Interviewer: What is the starting design, and how does it sit on its target, a cupin domain-containing protein from Actinomycetota?

Target: MYSEPLRALRARSLASPAANFQGAVRNHHVTEGKTELEVLSVWFPAGGRTNSHAHTADQVLVVTEGEIAVGIGTDRYLLRPGEMIVIPPNVWHWHGATPHSDGCHLSIKLTTPTDWGAPPAGDQVEFDAYDDWASWLQGAGG

Starting nanobody: QVQLVESGGGLVQPGRSLRLSCAASGYGVEINLAAWYRQAPGKQRELVASINNRDKIDYADSVKGRFTISRDNGKNTVYLQMNSLKPEDTAVYYCNVWDPSYWGQGTQVTVSS

Modelled complex:
């Protein structure tokens, strides 16, 4: 039974594996691999983010604290608490906090493999633009 | 349905080496991101090393230059070579693989003269 408030779960969080994340990202695996659904709560410090990756199942991100930036190809999303995005299978993306404030999202997907390799040529553009946040923000359509 | 088994821990003197192994088995096992964590008595579990499916590797500063993470795709196994062991490396070492998060039961490493 998973019935604790998400904020209480941060105290039990672990540092995310740094091979696939930038910044001191922390996570808690709510379902602990025991169900068909993978449910993670992920805390990003300001400037913290995932590397680009793809899943073989739909992934739902629900923002619970702060703002979360999501990059998918040339599409740019800035999400606030209570907002969500569904990322389709095999779509390369990244997500994380803004450079200026912490953020937290819930990640929900089927328990499926993640590819953390290099995306197809051209899909890295939004990751590079994150390093120039002012430019990235102008393109997010807000 | 995925099981991780750590092995290779033990009691050793400072300056010696140990090699930890983490064997993953089960239906549909694929190691895309693996990590070693450790937990000393009275401390929180901390990340030691990670490796992804493209061999990008990261280490905690406290072990950099002494520990080496590696993987063997044919055996679904991740390794941690621990050289120049120090008393502060004493901990239970846990293997973790992602998607989803599976944990082993841990293997004790004790470095004591």
């Amino acid at each position: 039974m998973y019935s604790e408030p998400l904020r209480a779960l941060r105290a039990r969080s672990l540092a995310s594996p740094a091979a696939n994340f930038q910044g001191a990202v922390r996570n808690h695996h709510v379902t602990e691999g025991k169900t068909e659904l993978e449910v993670l709560s992920v805390w990003f410090p300001a400037g913290g983010r995932t590397n680009s990756h793809a899943h073989t199942a739909d992934q739902v991100l629900v923002v619970t604290e702060g703002e979360i930036a999501v990059g998918i190809g040339t599409d740019r999303y800035l999400l606030r608490p209570g907002e969500m995005i569904v990322i389709p299978p095999n779509v390369w993306h990244w997500h994380g906090a803004t450079p200026h404030s912490d953020g937290c999202h819930l990640s929900i997907k089927l328990t499926t493999p993640t590819d953390w390799g290099a995306p197809p040529a051209g899909d890295q553009v939004e990751f590079d633009a994150y390093d120039d946040w002012a430019s990235w923000l102008q393109g997010a359509g807000g | 349905q995925v099981q991780l088994v750590e092995s290779g821990g033990g009691l050793v003197q400072p300056g010696r080496s140990l090699r930890l192994s983490c064997a993953a088995s089960g239906y549909g096992v694929e190691i895309n991101l693996a990590a070693w964590y450790r937990q000393a008595p009275g401390k929180q579990r901390e990340l030691v090393a990670s490796i992804n499916n493209r061999d990008k590797i990261d280490y905690a500063d406290s072990v950099k230059g002494r520990f080496t993470i590696s993987r063997d795709n044919g055996k679904n196994t991740v390794y941690l070579q621990m050289n120049s062991l120090k008393p502060e490396d004493t901990a239970v070492y846990y293997c973790n693989v992602w998607d989803p998060s599976y944990w082993g039961q841990g293997t004790q490493v004790t470095v004591s003269s």

Designer: All structures and outcomes here are computed, with no experimental confirmation. Numbering is sequential along each chain, not an antibody scheme.

The binder's Leu33, Ala35, Leu47 and Ser50 gather around target Pro17, while its framework covers target Leu14. CDR2 reaches target Asn20 and Asp115. In CDR3, Trp98 lies against target Pro17, Phe21, Asn27 and His29.

Interviewer: What does Asp99Ile/Ser101Thr do in the binder's CDR3?

Designer: It is predicted to impair binding severely. Asp99 makes a salt bridge with target Lys109 and a hydrogen bond with Thr114, and Ser101 rests on target His29. The variant has no reliable placement. Isoleucine cannot make those polar contacts, though either replacement could be responsible.

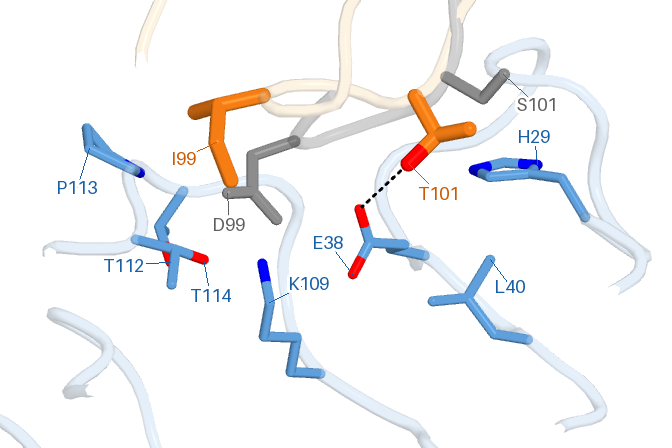
Asp99Ile/Ser101Thr near target His29, Lys109 and Thr114, with old side chains gray, new ones orange and target residues blue. Each close-up shows one of several predicted models, with close polar atoms joined by dashes; the text goes by what most predictions agree on, which may be fewer bonds.

Interviewer: And Pro100Gly, in the same loop?

Designer: Predicted binding is stronger, and this becomes the best design so far. Proline leans on target Thr111, whereas glycine only grazes target His29. However, binder Asn52 gains packing against target Trp116, and Asn53 a hydrogen bond to its backbone. A more flexible loop may let the binder settle differently.

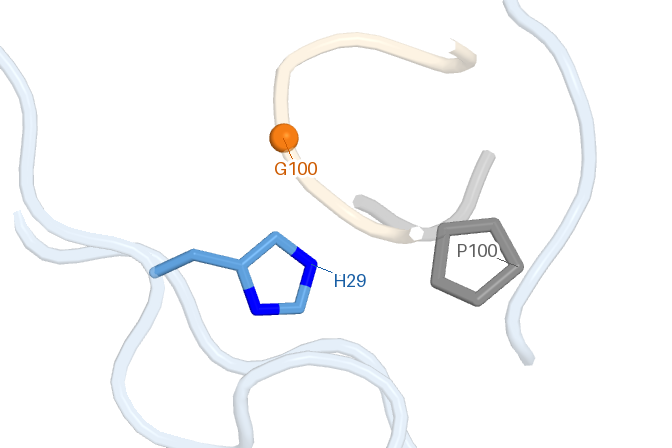
Pro100Gly near target His29, with the old binder laid onto the new pose.

Interviewer: What about Val29Leu in CDR1?

Designer: It is predicted to weaken binding. Neither side chain holds a steady contact with the target, and binder Asn32 gains one with target Pro113, so the contacts leave this unexplained.

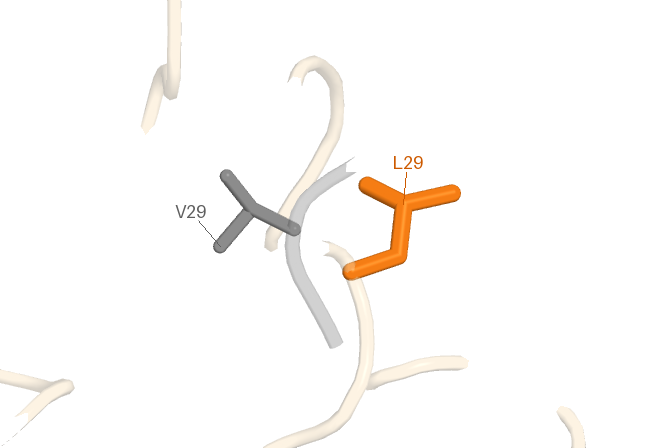
Val29Leu, with no target residue close enough to draw.

Interviewer: How does Arg54Lys fare in CDR2?

Designer: Predicted binding is far weaker. Arginine forms a salt bridge with target Asp115 and lies against Gly117, while the variant cannot be placed confidently. Lysine keeps the charge, suggesting that arginine's reach or flat, hydrogen-bonding tip matters.

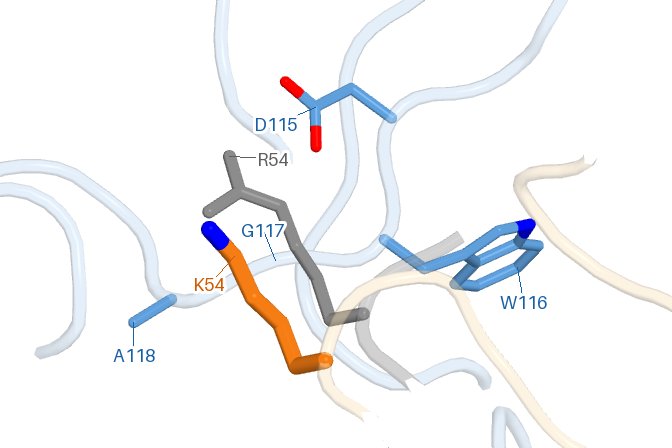
Arg54Lys beside target Asp115, Trp116 and Gly117.

Interviewer: And its neighbours, with Asn53Leu/Lys56His?

Designer: The pair is predicted to weaken binding greatly. Asn53 hydrogen-bonds to target Asp115 and the Trp116 backbone, and Lys56 to the backbone of target Ala19. No dependable pose remains. Leucine's side chain cannot hydrogen-bond and histidine is shorter than lysine, so either could contribute.

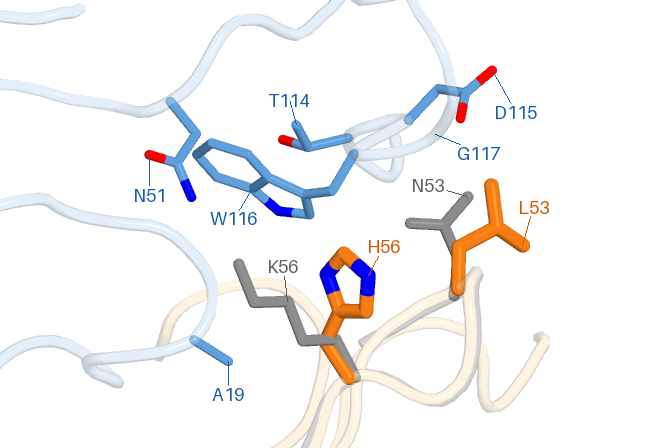
Asn53Leu/Lys56His laid onto the earlier design's pose, near target Ala19, Asp115 and Trp116.

Interviewer: What happens with Tyr102Trp in CDR3?

Designer: Predicted binding is much weaker. Tyrosine sits against target Thr111, and with tryptophan the binder's position is uncertain. The larger ring may not fit.

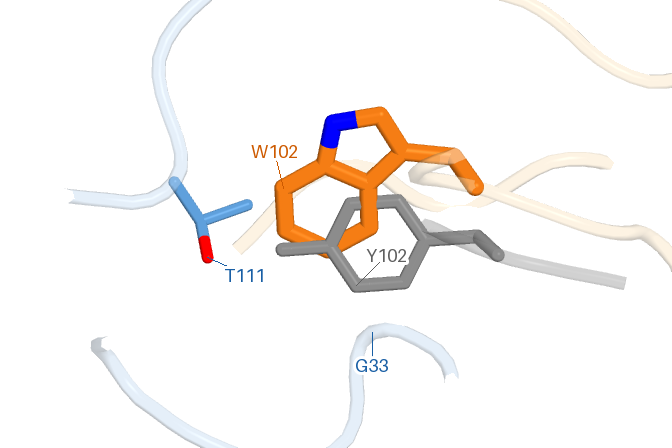
Tyr102Trp near target Gly33 and Thr111.

Interviewer: And Tyr102Met?

Designer: It too is predicted to impair binding severely. The tyrosine contact with target Thr111 again gives way to an unreliable pose. Since a bulkier ring and a flexible chain both do poorly, tyrosine's particular shape or hydroxyl may matter.

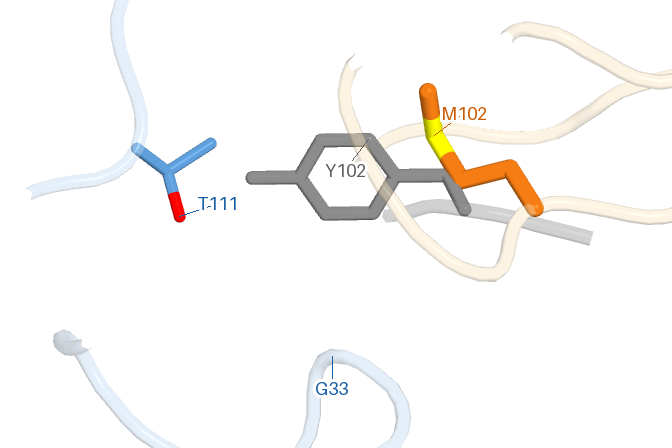
Tyr102Met near target Gly33 and Thr111.

Interviewer: What about Ser50Trp/Trp98Tyr, across CDR2 and CDR3?

Designer: Predicted binding is far weaker. In the best design so far, Ser50 touches target Pro17, and Trp98 has shifted onto target Thr111, Thr112 and Pro113. The variant finds no convincing placement. Crowding at 50 and a smaller ring at 98 are both plausible causes.

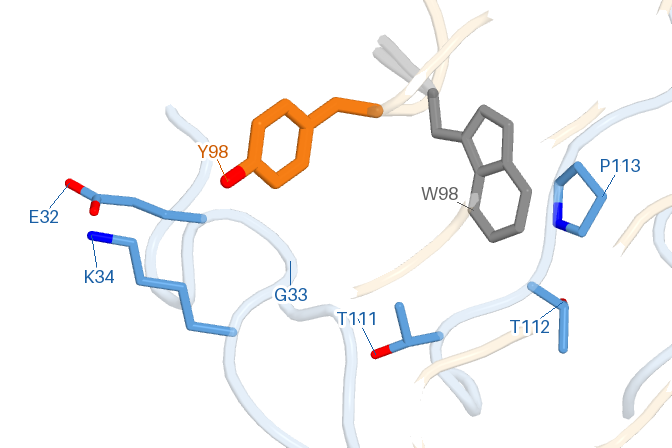
Trp98Tyr beside target Thr111, Thr112 and Pro113.

Interviewer: How does the trial of Asn52Thr in CDR2 go?

Designer: It is predicted to impair binding. Asparagine hydrogen-bonds to target Asn20 and meets Trp116, while threonine only brushes target Ala19 and Asn20. Binder Val29 gains contact with target Pro113, but binder Asn53 loses its bonds to target Asp115 and Trp116. Threonine's polar group may fall short.

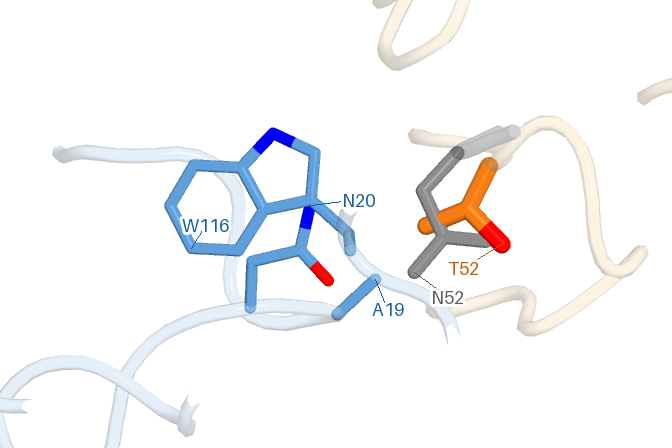
Asn52Thr among target Ala19, Asn20 and Trp116.

Interviewer: And Asn52Val/Trp98Phe?

Designer: Together they are predicted to weaken binding sharply, leaving no trustworthy pose. Valine lacks the amide that bonds to target Asn20, and phenylalanine offers less surface to target Thr111 through Pro113. Their effects cannot be separated.

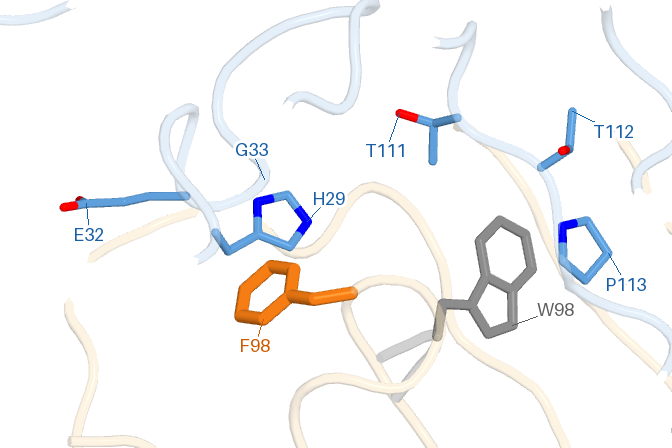
Trp98Phe near target Thr111, Thr112 and Pro113.

Interviewer: What does Leu33Phe do in CDR1?

Designer: Predicted binding is weaker. Leucine nestles against target Pro113, Thr114 and Trp116, whereas phenylalanine meets target Pro17 and Asn20. Despite new packing elsewhere, binder Lys56 and Ser101 lose hydrogen bonds to target Ala19 and His29, respectively. The ring may nudge the interface out of alignment.

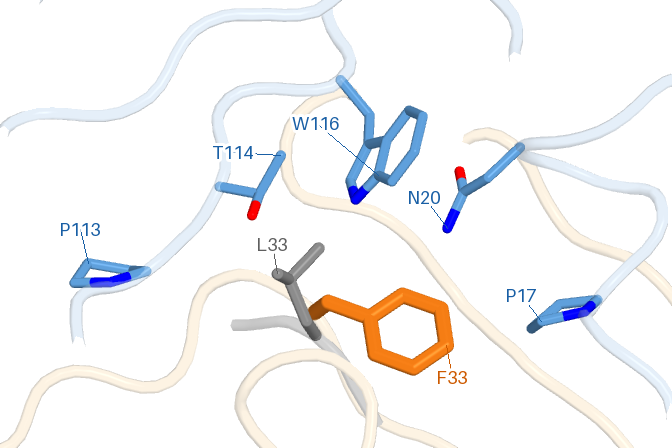
Leu33Phe with target Pro17, Asn20, Pro113 and Trp116.

Interviewer: And Asn32Ala/Gly100Ser, in CDR1 and CDR3?

Designer: They are predicted to impair binding greatly. Asn32 only skims target Pro113, as Gly100 does target His29, and the variant's placement is uncertain, so contacts explain little. Losing glycine's flexibility is one possibility.

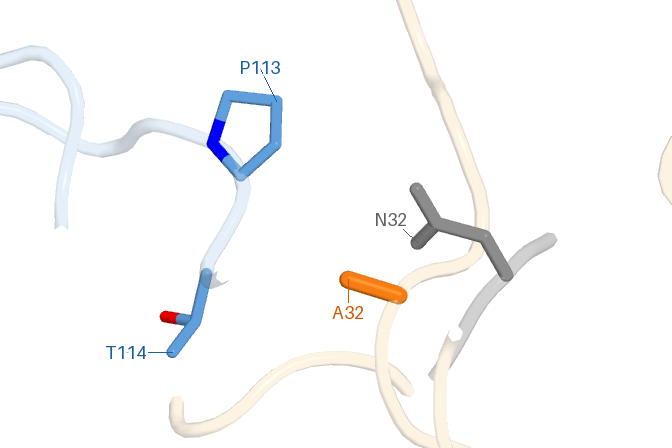
Asn32Ala near target Pro113 and Thr114.

Interviewer: What about Ile57Met/Trp98Ile, in CDR2 and CDR3?

Designer: Predicted binding is much weaker, with no reliable pose. Ile57 hardly reaches target Ala19, while Trp98 covers target Thr111 through Pro113. That makes the lost ring the likelier cause, though this trial does not isolate it.

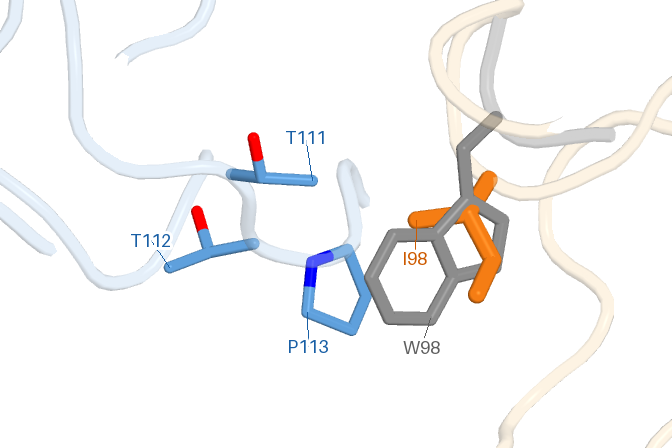
Trp98Ile beside target Thr111, Thr112 and Pro113.

Interviewer: How does Ser101Gly fare in CDR3?

Designer: It is predicted to improve binding, and joins Pro100Gly in the best design so far. Serine hydrogen-bonds to target His29 and, backbone to backbone, to Gly33. Glycine bonds to that histidine through its own backbone. Binder Trp98 gains contact with target Trp116, although binder Asn53 loses its bonds to target Asp115 and Trp116. Adjacent glycines may help the loop seat its tryptophan.

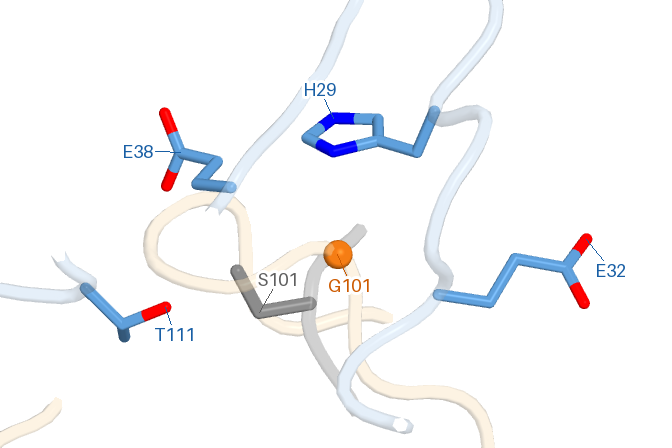
Ser101Gly near target His29, Glu32, Glu38 and Thr111.

Interviewer: And Trp98Glu?

Designer: Predicted binding is far weaker. Tryptophan now lies among target Pro17, Phe21, Asn27, His29, Leu40 and Trp116. Glutamate manages only a hydrogen bond from its backbone to target His29, and binder Leu33 loses contact with target Trp116. A smaller, charged side chain probably suits this largely nonpolar patch poorly.

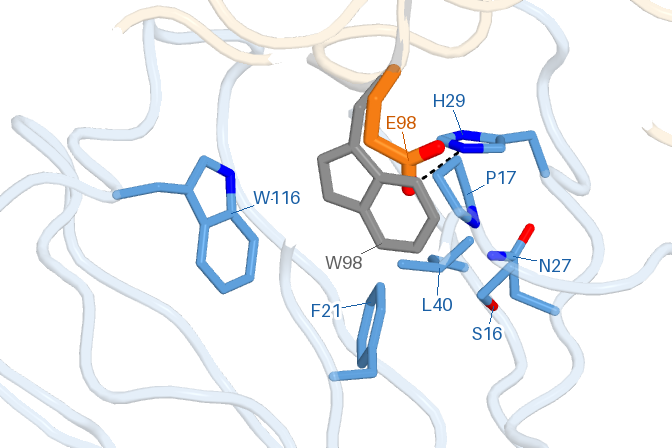
Trp98Glu among target Pro17, Phe21, His29, Leu40 and Trp116.

Interviewer: What happens with Val29Leu/Ile57Thr, in CDR1 and CDR2?

Designer: The pair is predicted to strengthen binding, and both are carried forward. Where valine has no steady contact, leucine reaches target Thr112 and Pro113. Position 57 still only grazes target Ala19. Binder Asn53 regains its hydrogen bonds, while binder Glu30 and Asp99 lose some packing. Val29Leu alone weakens predicted binding in the earlier design, so the difference may come from Thr57, Gly101 or both.

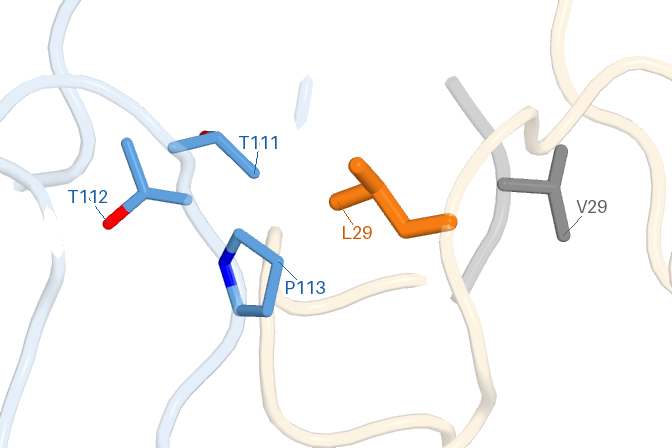
Val29Leu beside target Thr111, Thr112 and Pro113.

Interviewer: And Leu29Phe?

Designer: Predicted binding is about the same, so leucine stays. Phenylalanine keeps contact with target Pro113 and trades Thr112 for Thr111, while binder Asp99 picks up target Thr112. This stretch seems to accommodate either hydrophobic side chain.

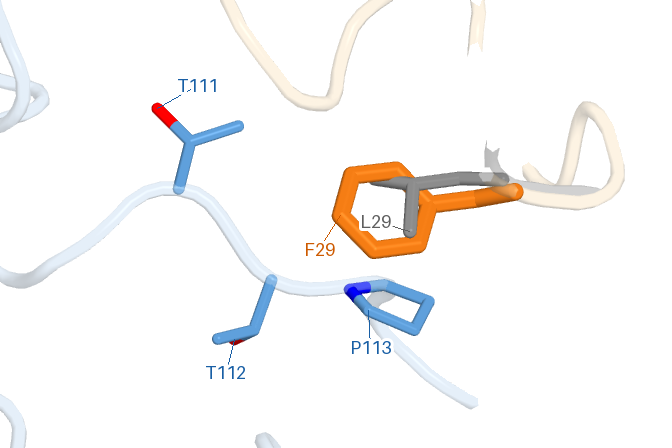
Leu29Phe beside target Thr111, Thr112 and Pro113.

Interviewer: Which design is best overall?

Designer: The one carrying Val29Leu/Ile57Thr/Pro100Gly/Ser101Gly. Its predicted binding is far stronger than the starting design's, with moderate confidence in the modelled interface.

Final nanobody: QVQLVESGGGLVQPGRSLRLSCAASGYGLEINLAAWYRQAPGKQRELVASINNRDKTDYADSVKGRFTISRDNGKNTVYLQMNSLKPEDTAVYYCNVWDGGYWGQGTQVTVSS

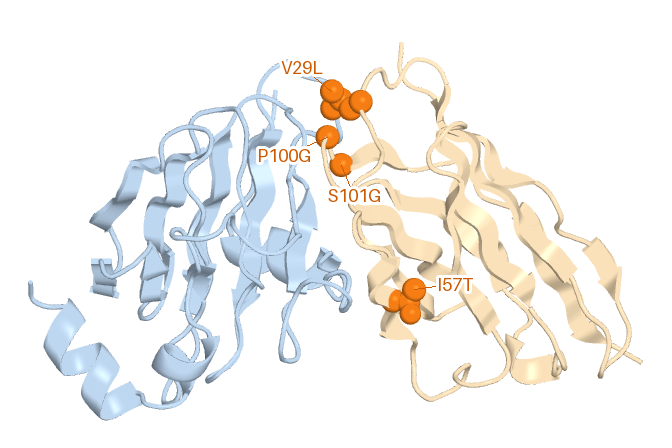
The final complex, with the target pale blue, the binder pale orange and side chains that differ from the start as orange spheres.

Interviewer: What does this target want from a binder?

Designer: The predictions favor a large aromatic side chain, Trp98, against target Pro17, Phe21, Leu40 and Trp116, with flexible glycines at binder positions 100 and 101. In CDR2 they favor specific polar groups: Asn52 for target Asn20, and Asn53 and Arg54 for target Asp115. Leucine is preferred to phenylalanine at binder position 33, while either serves at 29 in the final setting. Framework Tyr37, Arg45 and Trp103 cover target Leu14, though no trial tests them.

They disfavor replacing binder Trp98 or Tyr102, and even similar-looking replacements such as Arg54Lys and Asn52Thr. Bulk at binder position 50 and hydrophobic side chains at 53 or 99 also look unfavorable, though that evidence comes only from paired replacements.